Researcher: The target is a DUF4258 domain-containing protein from unclassified Bacteroidota.

Target sequence: MKTTRYFEEERPVKHPEVSREQAAWVAQHFEHQRVQSCGRIRRWAFVEELDHYVRVILLSDGETLHNAFVDSNPEPLR

Starting antibody Fv, heavy chain (HC) and light chain (LC), each numbered sequentially: VH: QVQLVESGGGVVQPGRSLRLSCAASGFTFSDHYMHWIRQSPGKGLEWVAIIQPNTDVTYYADSVKGRFTISRDNSKNTLYLQMNSLRAEDTAVYYCAKTPPLGKKSYGGMDVWGQGTTVTVSS VL: DIQMTQSPSTLSTSVGDRVTITCRASQSVASFLAWYQQKPGKAPKLLIYKASTLQSGVPSRFSGSGSGTEFTLTISSLQPDDFATYYCQQVVHLFTFGQGTKLEIK

Predicted starting complex, target first:
Amino acid sequence: MKTTRYFEEERPVKHPEVSREQAAWVAQHFEHQRVQSCGRIRRWAFVEELDHYVRVILLSDGETLHNAFVDSNPEPLR
Amino acid sequence: QVQLVESGGGVVQPGRSLRLSCAASGFTFSDHYMHWIRQSPGKGLEWVAIIQPNTDVTYYADSVKGRFTISRDNSKNTLYLQMNSLRAEDTAVYYCAKTPPLGKKSYGGMDVWGQGTTVTVSS
Amino acid sequence: DIQMTQSPSTLSTSVGDRVTITCRASQSVASFLAWYQQKPGKAPKLLIYKASTLQSGVPSRFSGSGSGTEFTLTISSLQPDDFATYYCQQVVHLFTFGQGTKLEIK
């Protein structure tokens, strides 16, 4: 998957618990997703190594990772 | 009892189209990621496409983007691959495969495969 | 794209041998790796997922190890039924198979 500069430079500092590989995996093996009004895409999957749901944020192309972090309150796919 | 059966393979000329089907039984089809994978003597196993169970989100290998379309009909428990603008390099045995259902430890492993259907693209 | 390279491409072995097959990824795939067995004329069969977890019904003589970029499949004591081609697959950045390792009778 492609990545933004924020994903590579800011995300690891702010969300060190989620690896690049875990984020890429969640983006492509997600359990549910929501499209934001701005066109960005939120996706969720459970990551066993973390014992938590992880949220990833993609750009509107569905191919570019922007953010990833542990999400204690994952939204269900409606 | 879990079974996937591909059909629709054949011999076609370059530039033509073909539609493959994959009939599923013995599991809740609508809960599963479905894949197409192809295999040829020259390129081995090559992943082709995935379709997500809940959202119709699809991804394709670069080699087929814009030419192939994966789709599913959950009411018929059937997966499809529409193959347009076929090329000699698309000659392969095409398999459908599933992963474990959502909420299970899928990790992307393809736990059940069909027997394959052969597509030959030649002049 | 992640490239997956297996070694060796062909391995001549005998029943009872310990067999080790390696799979190398061009970039880290963490533990998101699967192993498959394929016999002539048949579809691949899942052996191992998550690098080291045995699929249900797979004999315990099969084991997987590794993370990141280097992975191994080991058969502790080769049986006649184990002569086949083995493939690794990464599942992190879409899906990529290795080129396969053929196990042949010596």

Modeller: Every structure and binding outcome here is a computer prediction, and none is measured.

Researcher: The first round pairs HC N54V, in CDR-H2, with HC Y107R, in CDR-H3. What happens?

Modeller: HC N54 hydrogen-bonds to the backbone of target E31, while HC Y107 rests against target W25 and hydrogen-bonds to target E48. Together the edits are expected to reduce affinity. The variant has no reliable pose, so its contacts are unknown. Valine has no side-chain hydrogen bonding and arginine has no ring, but neither edit can be singled out.

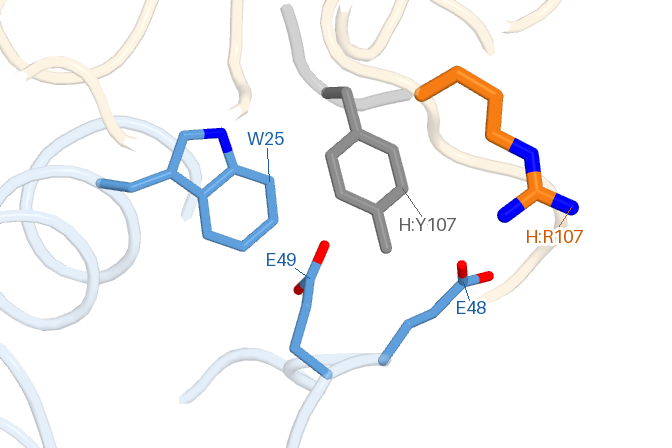
HC Y107R overlaid on the earlier pose, with the old side chain gray, the new one orange, and target W25, E48 and E49 blue. Here and below, any dashes link polar atoms that lie close in one sampled model; a bond that most other predictions lack is treated as absent in the text.

Researcher: What about LC V91A, in CDR-L3?

Modeller: LC V91 hydrogen-bonds to target H29 through its backbone. Predicted affinity falls with alanine, and the binding geometry is uncertain. Alanine has the same backbone groups, so valine's branched side chain may matter for holding the loop in position.

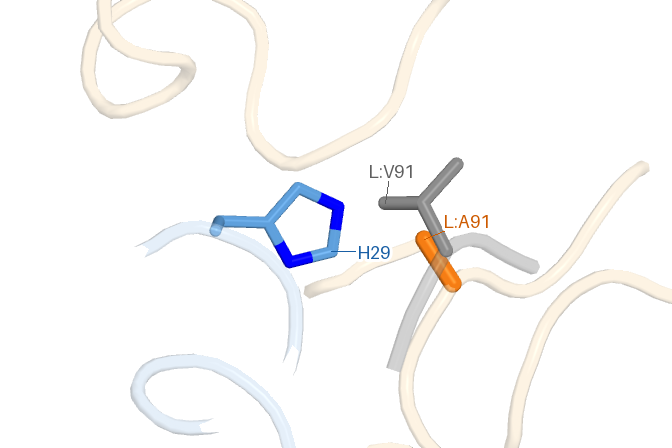
LC V91A beside target H29.

Researcher: How does HC Q52F, in CDR-H2, fare?

Modeller: The glutamine lies against target F30. Replacing it is expected to hurt, and no dependable structure emerges. Two neighboring aromatic rings can pack well, but only with suitable room and angles. The flexible, polar glutamine may simply fit this space better.

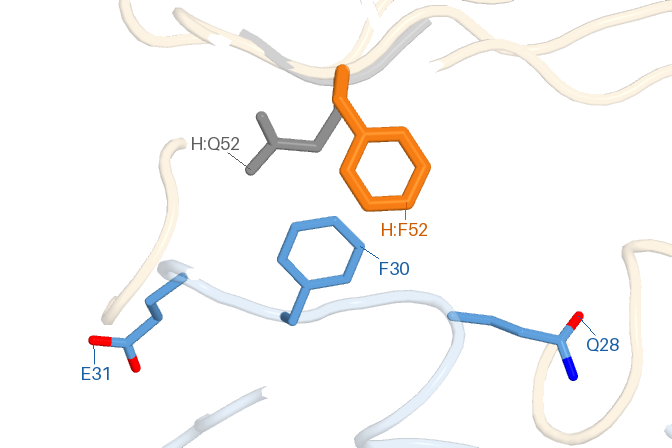
HC Q52F placed on the earlier pose, with target Q28, F30 and E31.

Researcher: And HC Y33K, in CDR-H1?

Modeller: This tyrosine leans on target H29 and hydrogen-bonds to the backbone of target F30. Lysine is predicted to be damaging. Its placement is unresolved, though a plausible cost is partly burying a positive charge against this target loop.

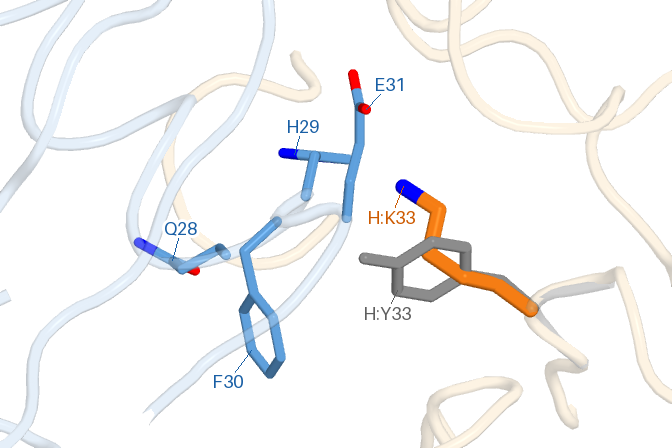
HC Y33K superimposed on the earlier pose, near target Q28, H29, F30 and E31.

Researcher: What comes of combining LC F32W with LC F95W?

Modeller: LC F32, in CDR-L1, sits against target E21 and W25, and LC F95, in CDR-L3, against target H29. The pair is expected to reduce affinity. There is no trustworthy pose to inspect. Tryptophan may be too bulky at one site or both, and this round cannot say which.

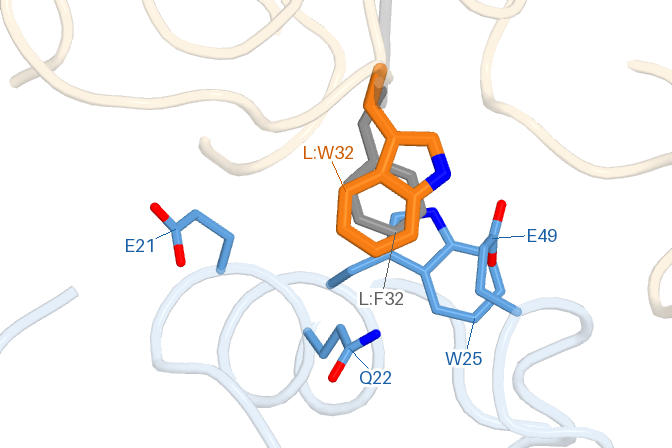
LC F32W with target E21, Q22, W25 and E49.

Researcher: Suppose the only edit is LC F32V.

Modeller: That replaces the same ring, the one touching target E21 and W25. Predicted affinity falls, and the new contacts cannot be assigned. Those target residues lie about a helical turn apart, and valine is probably too short to span them.

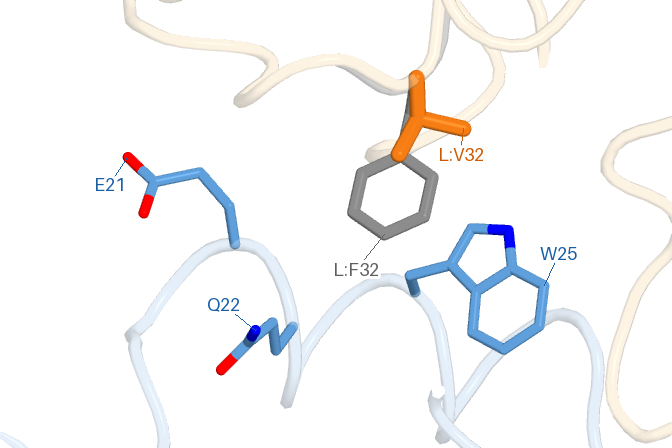
LC F32V set on the earlier pose, beside target E21, Q22 and W25.

Researcher: What does LC V92L do in CDR-L3?

Modeller: LC V92 contacts target E21, and its backbone hydrogen-bonds to target Q28. The edit is expected to hurt, leaving the complex poorly defined. Both residues are hydrophobic, so shape is the likelier issue: leucine is longer and branches farther from the backbone.

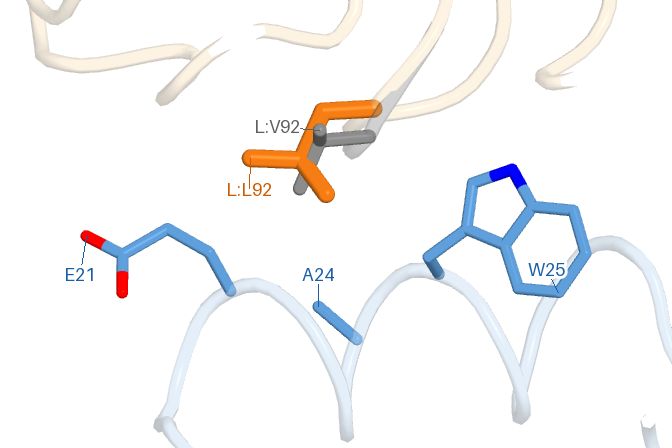
LC V92L near target E21, A24 and W25.

Researcher: How about HC G103D together with LC F95I?

Modeller: HC G103, in CDR-H3, only grazes target E31, while LC F95 rests on target H29. The combination is predicted to be damaging, with no clear binding arrangement. Aspartate might repel target E31, or isoleucine might cover the histidine less well than a flat ring does. The two effects cannot be separated.

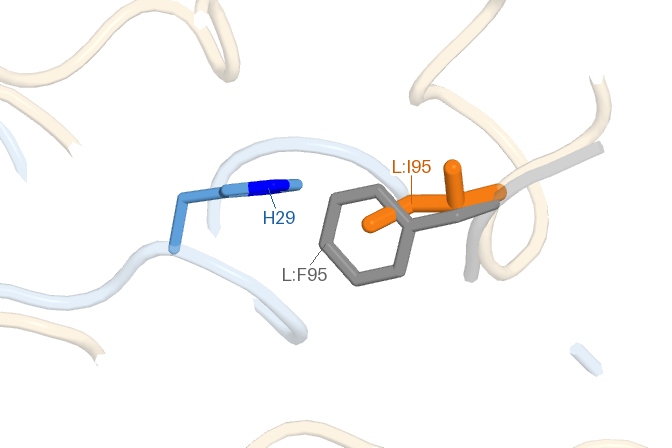
LC F95I next to target H29.

Researcher: And LC L94V, in CDR-L3?

Modeller: The backbone of LC L94 hydrogen-bonds to target Q28. Valine is expected to reduce affinity. The pose is uncertain, and the original contact does not explain the result, since valine could in principle make the same bond.

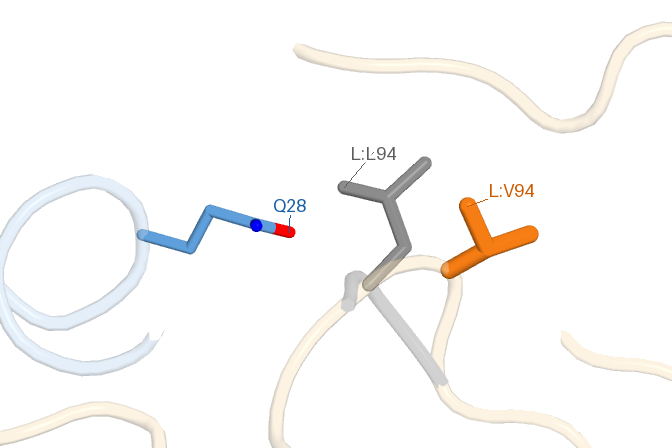
LC L94V overlaid on the earlier pose, with target Q28.

Researcher: What is the prediction for LC F32L?

Modeller: The phenylalanine lies across target E21 and W25, and predicted affinity falls when leucine replaces it. No firm contacts can be read. Taken with the valine result, this suggests that hydrophobicity alone is insufficient and that a flat aromatic face suits target W25.

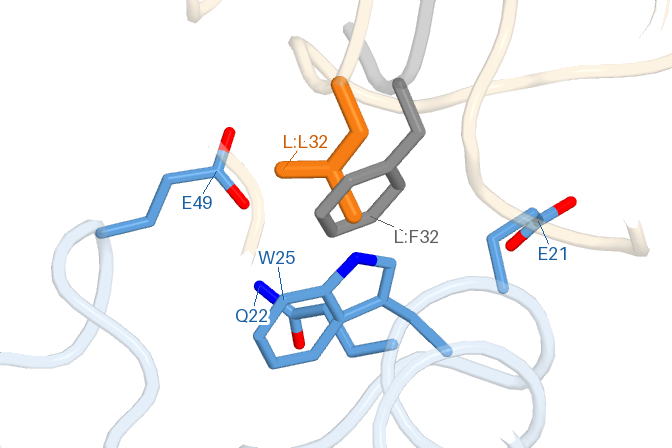
LC F32L among target E21, Q22, W25 and E49.

Researcher: Where does LC V29Y, in CDR-L1, lead?

Modeller: LC V29 makes only glancing contact with target E21. Tyrosine is expected to hurt, and the variant cannot be placed with confidence. So faint a contact explains little, though a large ring could disturb the loop's own packing.

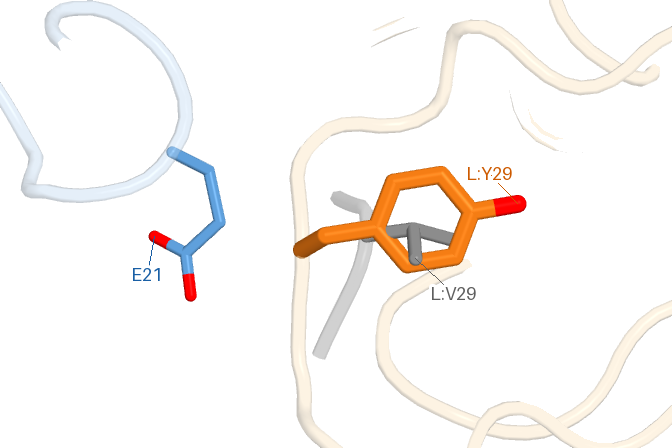
LC V29Y placed on the earlier pose, near target E21.

Researcher: What happens with HC Y59D, in CDR-H2?

Modeller: HC Y59 hydrogen-bonds to target R43 and to the backbone of target G62. Aspartate is predicted to be damaging, so the starting design is still the running best. The new geometry is unresolved. An acid might pair with target R43, but aspartate is short, and its charge may sit poorly near target E63.

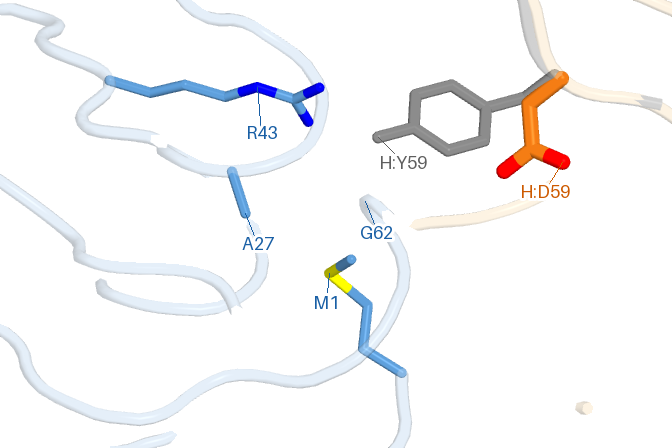
HC Y59D superimposed on the earlier pose, with target M1, A27, R43 and G62.

Researcher: How does HC Y33M fare?

Modeller: The tyrosine touches target H29 and hydrogen-bonds to the backbone of target F30. With methionine, predicted affinity rises sharply, and this becomes the running best. HC M33 still lies against target H29 but lacks the hydrogen bond, and the salt bridge from HC K105 to target E48 also disappears. Those losses do not explain a gain. Perhaps a slimmer, uncharged side chain fits this loop better than either a bulky ring or a charged lysine.

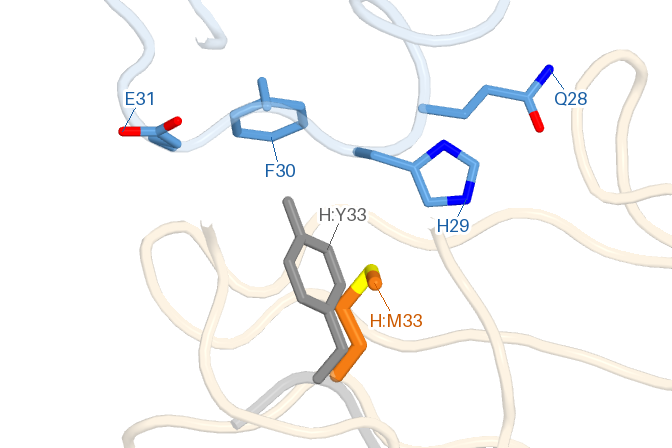
HC Y33M beside target Q28, H29, F30 and E31.

Researcher: With HC M33 carried forward, what does HC G103L do?

Modeller: The glycine just brushes target E31. Leucine is predicted to be tolerated, with essentially no change, so the running best keeps glycine. HC L103 reaches target W25 and H29, and HC Y107 gains a backbone hydrogen bond to target W25. The added contacts may be offset by the cost of reshaping a loop that glycine keeps flexible.

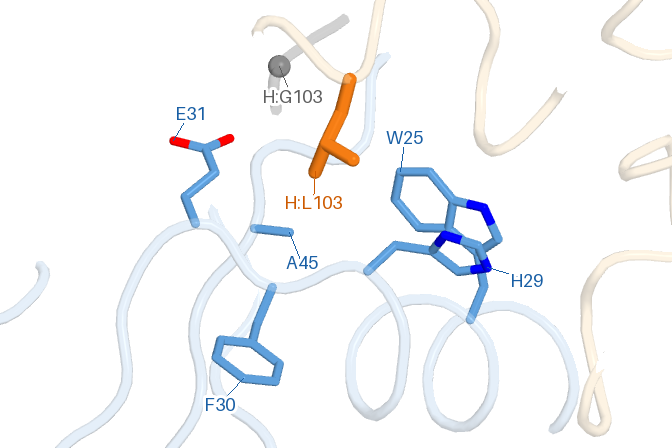
HC G103L with target W25, H29, F30, E31 and A45.

Researcher: What about the neighboring edits LC V91I and LC V92F?

Modeller: In the running best, the LC V91 backbone bonds to target H29, and LC V92 nestles against target E21 and W25. The pair is expected to reduce affinity greatly and is dropped. LC I91 only skims target W25 and H29, while LC F92 contacts target E21 and A24. LC S28 loses both its hydrogen bond and its packing with target E21, and HC Y59 loses its bond to target G62. The extra bulk probably shifts the antibody on the target, though either edit could be responsible.

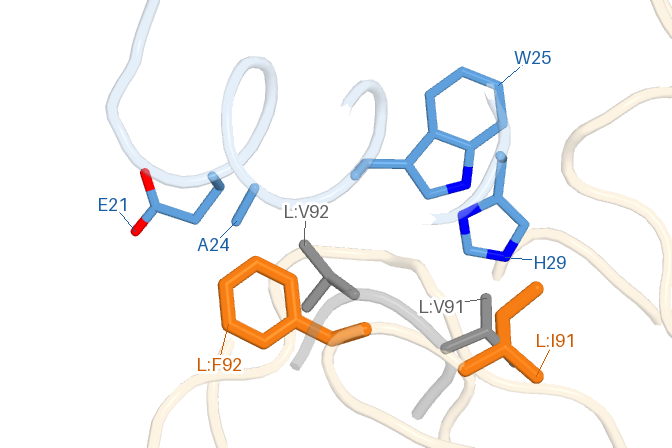
LC V91I and LC V92F near target E21, A24, W25 and H29.

Researcher: And HC Y59Q?

Modeller: The tyrosine hydrogen-bonds to target R43 and the target G62 backbone. Glutamine is expected to enhance affinity greatly, and it joins HC M33 in the running best. HC Q59 makes neither bond and scarcely reaches target Q28. The gains appear elsewhere: HC Y107 hydrogen-bonds to target E48, the LC V91 backbone bonds to target Q28, and LC H93 meets target M1. A smaller, neutral residue may let the other loops settle more closely without the charge that aspartate brings, although aspartate appears only in the starting background.

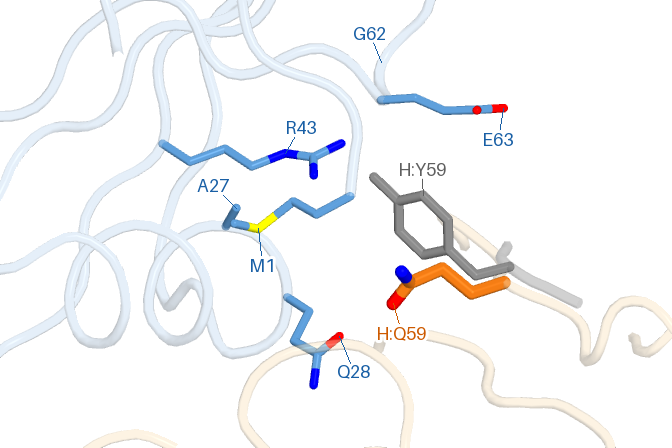
HC Y59Q with target M1, A27, Q28, R43, G62 and E63.

Researcher: What comes of HC M33Q combined with LC F32Y?

Modeller: HC M33 rests on target H29, and LC F32 now lies against target Q22 and W25. The pair is predicted to be advantageous, and both edits enter the running best. HC Q33 hydrogen-bonds to target H29 and the backbone of target Q28, while LC Y32 covers target E21 and W25. LC V91 gains a backbone bond to target H29. In exchange, HC Y107 loses its bond and packing with target E48, and LC V92 loses its backbone bond to target Q28. Glutamine may add polar pairing while staying slim and neutral, and tyrosine preserves the aromatic face, but neither can be credited alone.

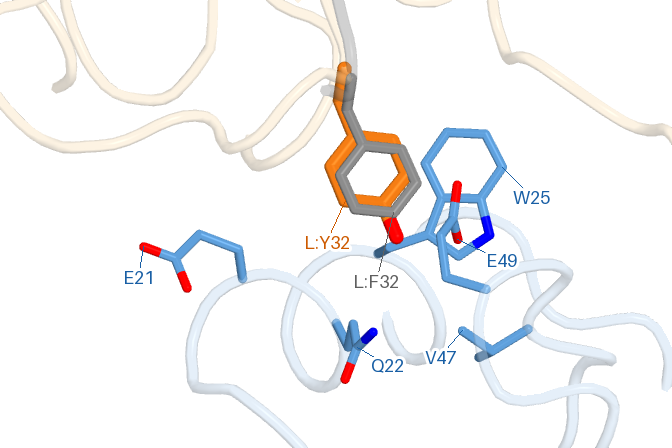
LC F32Y among target E21, Q22, W25, V47 and E49.

Researcher: What does HC S106R do in CDR-H3?

Modeller: The serine has only marginal contact with target W25. Arginine is expected to hurt, so serine stays. HC R106 finds no lasting partner on the target, and the contacts offer little explanation. Another positive charge directly after HC K104 and K105 might unsettle the loop.

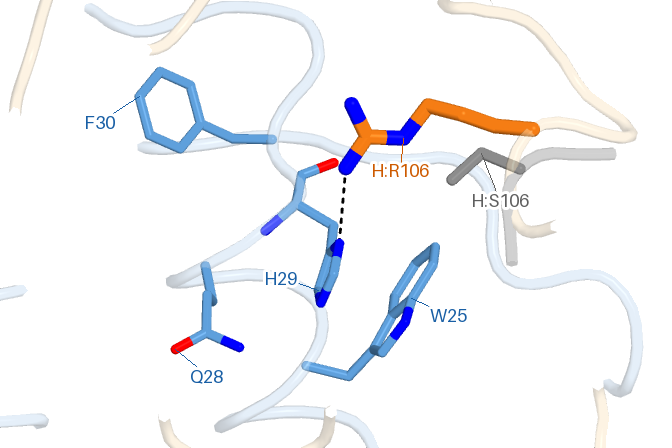
HC S106R with target W25, Q28, H29 and F30.

Researcher: Which design is best overall?

Modeller: It is the one carrying HC Y33Q, HC Y59Q and LC F32Y. Its predicted affinity is far above that of the starting design, and its interface is modelled with confidence.

Final sequence: VH: QVQLVESGGGVVQPGRSLRLSCAASGFTFSDHQMHWIRQSPGKGLEWVAIIQPNTDVTQYADSVKGRFTISRDNSKNTLYLQMNSLRAEDTAVYYCAKTPPLGKKSYGGMDVWGQGTTVTVSS VL: DIQMTQSPSTLSTSVGDRVTITCRASQSVASYLAWYQQKPGKAPKLLIYKASTLQSGVPSRFSGSGSGTEFTLTISSLQPDDFATYYCQQVVHLFTFGQGTKLEIK

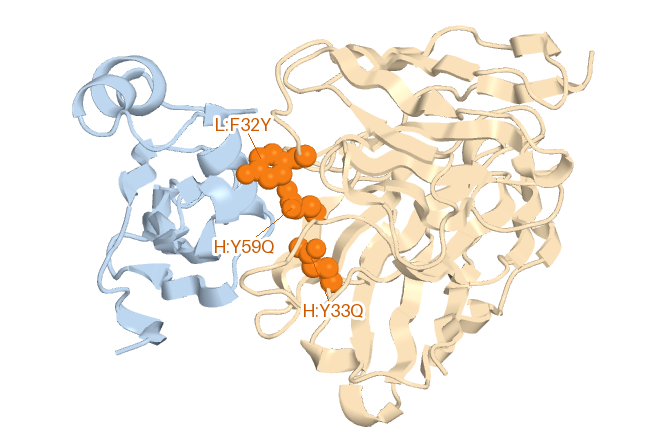
The whole final complex, with the target pale blue, the antibody pale orange, and side chains that differ from the start as orange spheres.

Researcher: So what does this target want from a binder?

Modeller: The predictions favor a grip on two adjoining patches. One is the target's helical face of E21, A24 and W25. It suits a single aromatic ring at LC 32 and a compact valine at LC 92, with LC S28 and A30 also engaging target E21.

The other is target Q28, H29 and F30. Here the predictions favor a slim, uncharged residue at HC 33, either methionine or, alongside LC Y32, glutamine. HC Q52 bonds to the target Q28 backbone and joins HC V57 against target F30. The backbones of LC V91 and L94 supply hydrogen bonds, while LC F95 and HC L102 cover target H29. Around these patches, LC K50 forms a salt bridge with target E48, HC K104 lies against target F46, and LC H93 touches target M1. At HC 59, glutamine is favored despite making little contact itself.

The predictions discourage lysine at HC 33, aspartate at HC 59, arginine at HC 106, new aromatic rings at HC 52 or LC 29, and aliphatic replacements at LC 32. They also favor leaving LC V91, V92 and L94 alone, since even conservative edits in that loop are expected to reduce affinity.